The target is a DUF4440 domain-containing protein from Actinomycetes.

Target sequence: MTGKDAMDLVDAERHLHAAQRCGDLDALDALLHPRVVGAGPDGALFTKADDLDTYRSGSLRILRLEEEAVTVRDEGKTGVTDLIATVEAIHDGTETVARLRYTRLWVHQDSRWRVIAATYAPR

Starting minibinder: MSDEEFKNEREREAFERAEKLFLDFIREFNRSHPGSPDSDDSFEAFQERLDRVLKEINELFNS

Predicted starting complex, target first:
């Protein structure tokens, strides 16, 4: 274990956001566990394939993502990132601006952090 | 039988239970706090309970 592990989770979260802003499918694929489960505001579940398809198809395109508060908890083998962000996006051709809370559960395996559960909700 | 997503059955079980605990927590918290979830009181309560849930989740990976 190096003294960089806590910064690694912060860096992983930042990398995830950059990948979302750019629609970087390779980066998203690397940061999401194959069995990741996501939940939207109404509790509807979605898979990694579902999430990647929104970027691949262009149905979701992030224009801006501005973080307002970020909390990172690194427990060593697992961690949580919890943040509030203002997101400007084009969704199904409609430009929207929303204030969202994202909460993600990460695991550290094979010297990398990957998301295994994710939620988002309006604020 | 190949288990390429997980190293062994124990890891798979830890992963699945961790996901369930996390998502159940979010669902229960939202049901218990139906007002604005970003109020100062609601935020502090969420963080306090999240801390307890995360410790439970991390223990699933500690053996």
């Amino acid at each position: 274990m190096t003294g960089k592990d806590a910064m690694d989770l912060v860096d992983a979260e930042r990398h995830l956001h950059a990948a979302q802003r750019c629609g970087d499918l390779d980066a998203l694929d690397a940061l999401l566990h194959p069995r990741v489960v996501g939940a939207g505001p109404d509790g509807a579940l979605f898979t990694k394939a579902d999430d990647l398809d929104t970027y691949r198809s262009g149905s979701l395109r992030i224009l801006r993502l501005e973080e307002e508060a970020v909390t990172v908890r690194d427990e060593g083998k697992t961690g949580v990132t919890d943040l509030i962000a203002t997101v400007e996006a084009i969704h199904d051709g409609t430009e929207t601006v929303a204030r969202l809370r994202y909460t993600r559960l990460w695991v550290h395996q094979d010297s990398r952090w990957r998301v295994i559960a994710a939620t988002y909700a309006p604020r | 039988m190949s288990d390429e997503e997980f190293k062994n059955e124990r890891e798979r079980e830890a992963f699945e239970r961790a996901e369930k605990l996390f998502l159940d927590f979010i669902r229960e918290f939202n049901r218990s706090h139906p007002g604005s979830p970003d109020s100062d009181d609601s935020f502090e309560a969420f963080q306090e309970r999240l801390d307890r849930v995360l410790k439970e989740i991390n223990e699933l990976f500690n053996s």

Every structure here, and every gain, loss or tie, comes from computation rather than measurement.

## Candidate 1

With binder mutations Asp38 to Asn and Leu50 to Ala, predicted affinity falls. Loop residue Asp38 lies against the target's Arg123, and Leu50, in helix 2, against its Val80; neither replacement keeps a steady contact. Lost charge and lost hydrophobic bulk could both contribute. The starting design remains the running best.

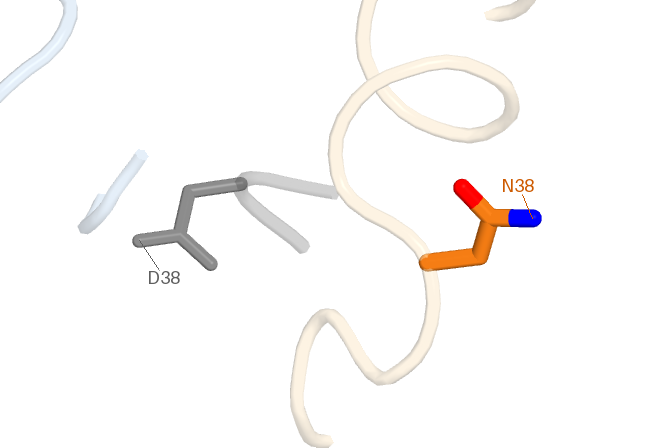
Asp38 to Asn, with the old binder laid onto the new pose, the old side chain gray, the new orange, and no target residue (otherwise blue) close enough to draw. Here and below, any dashes link polar atoms that lie close in one sampled model; some don't hold up in repeat predictions, and the text doesn't count them.

## Candidate 2

Asp38 to Leu with Leu54 to His ranks better. Leu38 only grazes the target's Arg101 and Arg123. His54, in helix 2, keeps leucine's packing against target Arg73, Glu75, Gly79 and Val80, and adds hydrogen bonds to Thr78 and the backbone of Thr78 and Gly79. A ring that both packs and bonds probably suits this partly polar site, although its effect is not isolated. Both mutations carry forward.

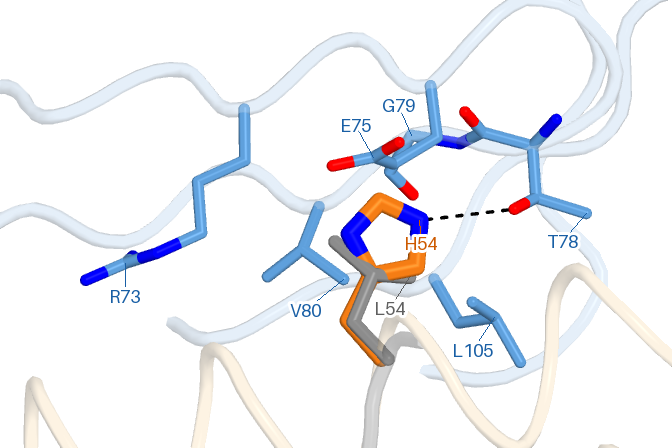
Leu54 to His beside target Arg73, Glu75, Thr78, Gly79 and Val80.

## Candidate 3

Predicted affinity falls with Glu11 to Thr and Arg12 to Asp, both in helix 1. Asp12 turns a like-charge approach to the target's Arg35 into a salt bridge, while Thr11 gives up a hydrogen bond to its Gln109. The binder's Phe6 also leaves target His33 and Arg35, which may offset the improved charge pairing. The pair is dropped.

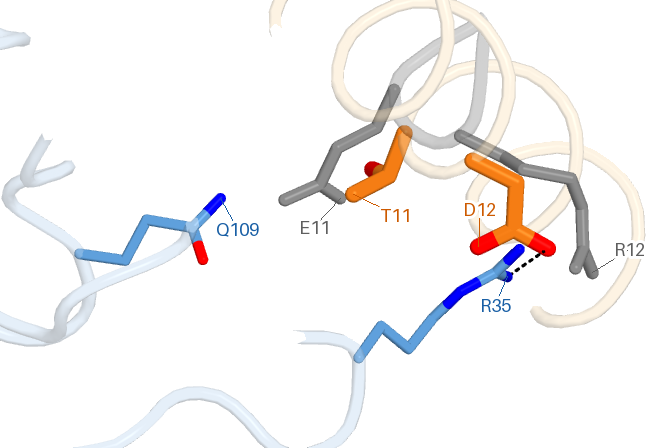
Glu11 to Thr and Arg12 to Asp near target Arg35 and Gln109.

## Candidate 4

Glu19 to Gln and Asn30 to Arg raise predicted affinity. In helix 1, position 19 trades packing on the target's Val37 and Ile116 for hydrogen bonds to the backbone of its Arg35 and Ile116. Asn30 hardly reaches the target, whereas Arg30 bonds to the backbone of target Gly40 and Tyr120. Both new side chains can donate hydrogen bonds to exposed carbonyls, a plausible source of the gain. This becomes the running best.

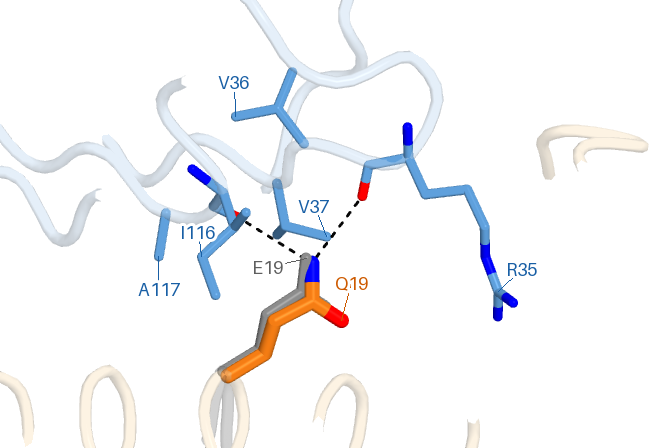
Glu19 to Gln beside target Arg35, Val37 and Ile116.

## Candidate 5

Phe61 to Ile and Asn62 to Met, at the end of helix 2, leave the ranking about level. Ile61 still rests on the target's Lys77 and Thr78 but loses Val107 and a backbone hydrogen bond to Lys77. Met62 now packs against that lysine, perhaps compensating. Neither is kept.

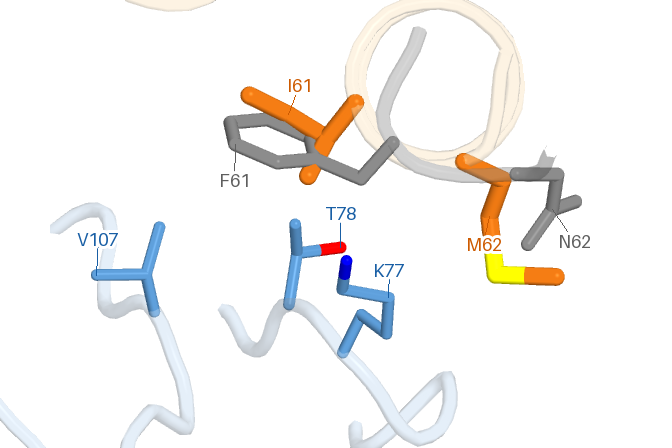
Phe61 to Ile and Asn62 to Met near target Lys77, Thr78 and Val107.

## Candidate 6

Predicted affinity holds steady with Phe15 to Leu and Leu38 to Glu. Leu15, in helix 1, keeps the target's His33 and Ile116 but lets go of Arg35. Glu38 lies against target Arg123, replacing Leu38's packing on Arg101 and backbone bonds to both arginines. Neither original side chain seems essential, but the running best stands.

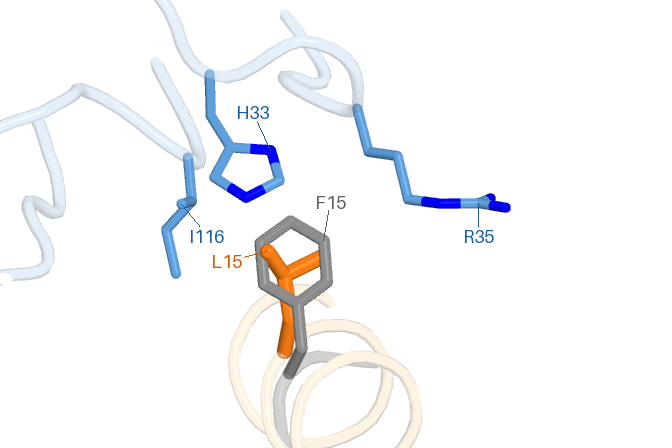
Phe15 to Leu beside target His33, Arg35 and Ile116.

## Candidate 7

Ser36 to Ala with Phe43 to Glu ranks better. Ala36, in the loop, settles against the target's Arg123, which serine only brushes. In helix 2, Glu43 replaces aromatic packing on target Arg101 with a salt bridge, despite sitting near the target's acidic Asp82. That attraction may outweigh the repulsion, though Ala36 could share the credit. Both join the running best.

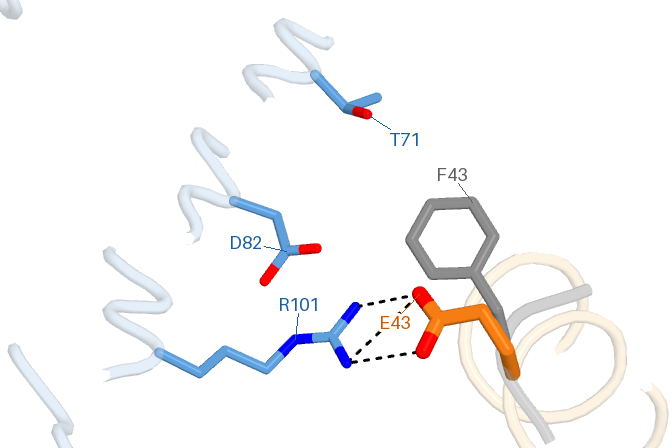
Phe43 to Glu among target Thr71, Asp82 and Arg101.

## Candidate 8

Asp51 to Ala and Asn58 to Asp, both in helix 2, make little difference to predicted affinity. Ala51 still touches the target's Arg73 but loses both the salt bridge to it and an unfavorable closeness to Glu75, effects that may cancel. Asp58 keeps bonding to target Thr78, while a backbone bond shifts from Glu75 to Lys77. Neither carries forward.

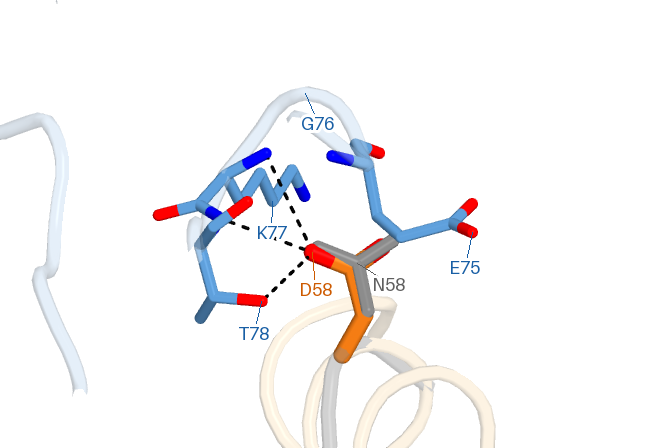
Asn58 to Asp beside target Glu75, Lys77 and Thr78.

## Candidate 9

With Phe46 to Ala and Ile57 to Leu, predicted affinity falls sharply. Leu57 extends its helix 2 contacts from the target's Leu105 to Thr78, Val107 and Ile116, but Ala46 no longer reaches target Arg101. The binder's Arg30 also loses its backbone partners, and Ala36 leaves target Arg123. Removing the ring may unsettle this whole end of the interface, though Leu57 cannot be cleared. Both are discarded.

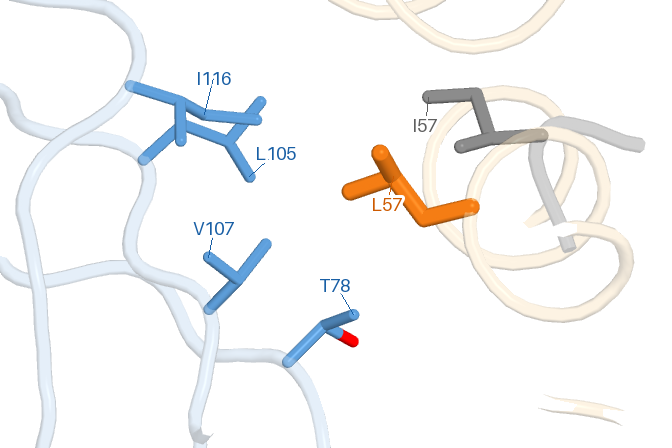
Ile57 to Leu near target Thr78, Leu105, Val107 and Ile116, with the old binder laid onto the new pose.

## Candidate 10

Phe15 to Val with Asn58 to Asp ranks about the same. Val15 loses the target's His33 and Arg35 but retains Ile116, perhaps the contact that matters most here. Asp58 keeps hydrogen bonds to target Thr78 while bringing a negative charge close to Glu75. The running best is unchanged.

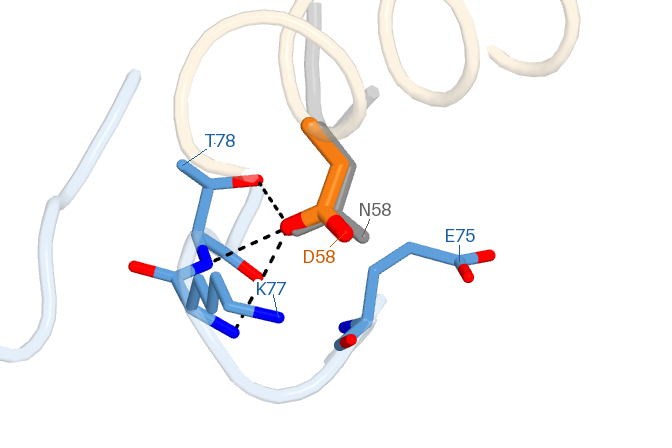
Asn58 to Asp near target Glu75, Lys77 and Thr78.

## Candidate 11

Glu5 to Asp and Asn62 to Glu, near opposite ends of the binder, leave predicted affinity flat. Glu5 has no steady contact in the running best, whereas Asp5 packs on the target's Pro34 and forms a salt bridge with Arg35. Glu62 only skims target Glu75 and Lys77. An exposed salt bridge may be worth little against competing water, and neither mutation stays.

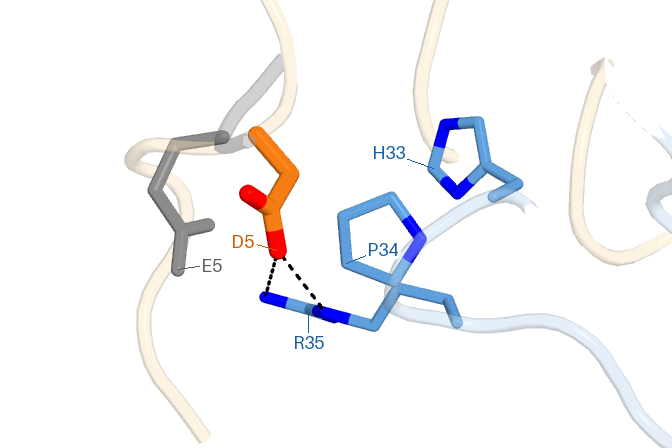
Glu5 to Asp beside target His33, Pro34 and Arg35.

## Candidate 12

The ranking hardly moves with Phe15 to Val and Phe46 to Tyr. Val15 again touches only the target's Ile116. Tyr46 preserves the packing on target Arg101 and adds a hydrogen bond to Thr103. Set against the alanine variant, this suggests the ring matters more than the added hydroxyl. The pair is not adopted.

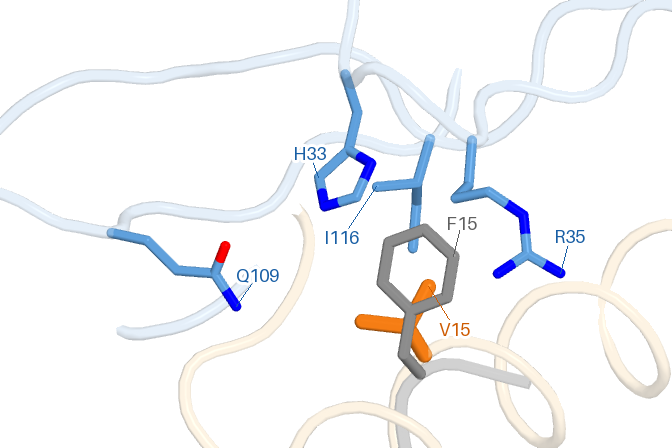
Phe15 to Val near target His33, Arg35 and Ile116.

## Candidate 13

Phe22 to Tyr with Gln47 to Met ranks worse. Phe22, in helix 1, lies on the target's Thr103, Arg104, Leu105 and Ala117. Tyr22 keeps most of that packing and hydrogen-bonds to Thr119 and the backbone of Thr103 and Arg104. Met47, in helix 2, exchanges hydrogen bonds with target Arg73 and Asp82 for packing on Thr71 and Asp82. Burying a hydroxyl or losing glutamine's bonds could be costly, and both mutations are dropped.

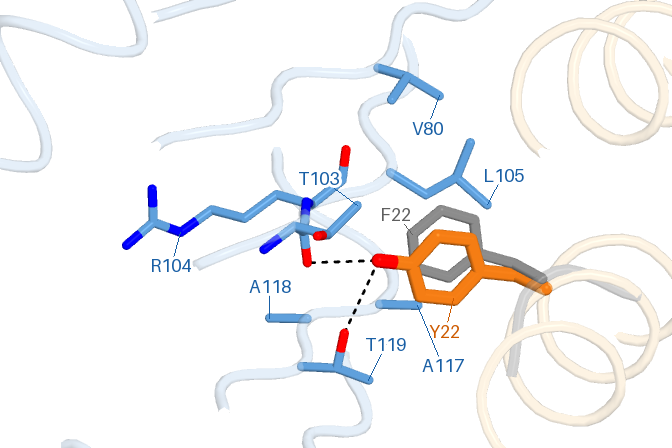
Phe22 to Tyr among target Thr103, Arg104, Leu105, Ala117 and Thr119.

## Candidate 14

Predicted affinity is essentially unchanged by Gln47 to His and Arg49 to Gln. Like methionine, His47 packs on the target's Thr71 and Asp82 without glutamine's hydrogen bonds; position 49 has no steady contact either way. Those bonds therefore look dispensable, which points tentatively to Tyr22 in the previous loss. The running best stays.

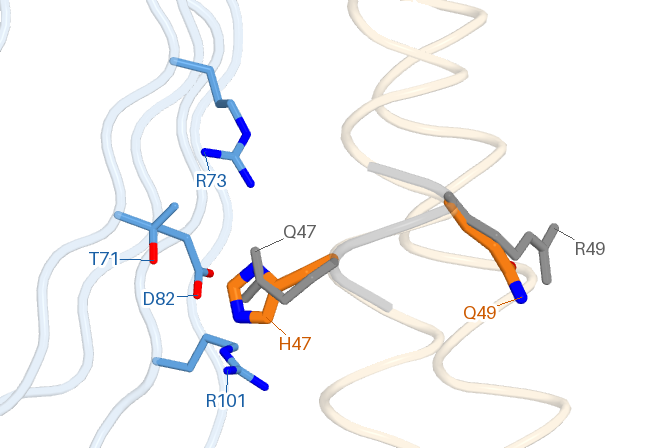
Gln47 to His and Arg49 to Gln, with target Thr71, Arg73, Asp82 and Arg101.

## Candidate 15

Glu11 to Asp with Asn58 to Asp ranks about level. The shorter Asp11 loses the hydrogen bond to the target's Gln109, apparently at little cost. Asp58 again bonds to target Thr78 while sitting near the like charge of Glu75. Neither is retained.

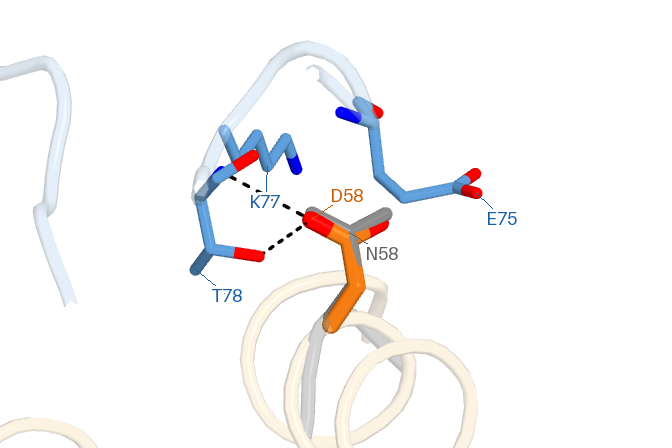
Asn58 to Asp alongside target Glu75, Lys77 and Thr78.

## Candidate 16

Phe22 to Lys with Gln47 to Glu ranks far worse. Neither new residue holds a steady contact, and the binder shifts on the target, losing the bond from its Arg30 to target Gly40. A charged side chain probably cannot replace the ring on the largely nonpolar patch around target Leu105 and Ala117, though Glu47 may also be repelled by target Asp82. Both are rejected.

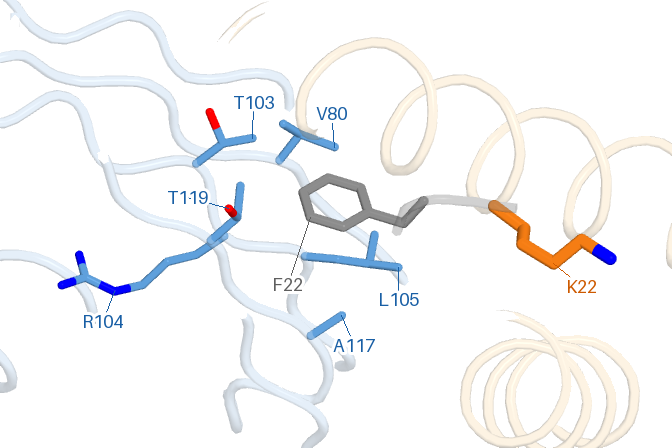
Phe22 to Lys near target Thr103, Arg104, Leu105 and Ala117.

## What the target favors

Candidate 7 is the overall best, ranking far better than the start, with a confidently predicted interface. It carries Gln19, Arg30, Ala36, Leu38, Glu43 and His54.

Final sequence: MSDEEFKNEREREAFERAQKLFLDFIREFRRSHPGAPLSDDSEEAFQERLDRVHKEINELFNS

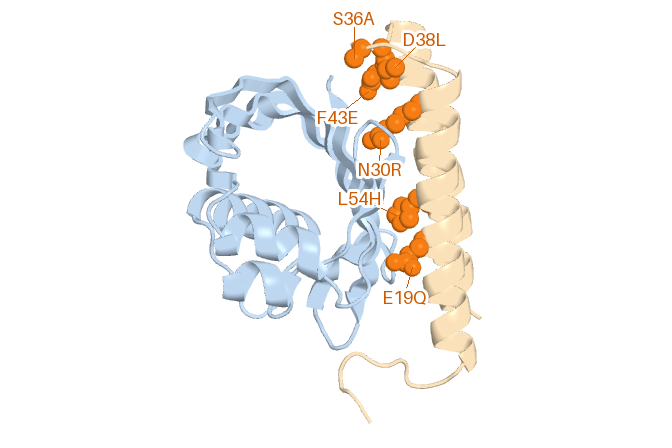
The final complex, with the target pale blue, the binder pale orange and the side chains that differ from the start as orange spheres.

Since mutations come in pairs, individual roles are inferred. The predictions favor a hydrophobic center: binder Phe22 over the target's Leu105 and Ala117, an aromatic ring at 46 against its Arg101, and probably Leu50 on its Val80.

Around that center, they favor side chains that hydrogen-bond to the target's backbone: Gln19 to Arg35 and Ile116, Arg30 to Gly40 and Tyr120, and His54 to Thr78 and Gly79. An acid at binder position 43 appears to suit target Arg101, and alanine at 36 fits against target Arg123.

Binder position 15 tolerates smaller hydrophobic residues, 58 accepts Asn or Asp, and the changes tried at 5, 61 and 62 bring no predicted gain. The predictions argue against a polar or charged group at 22, against cutting 46 or 50 down to alanine, and against trading central packing for extra contacts at the rim.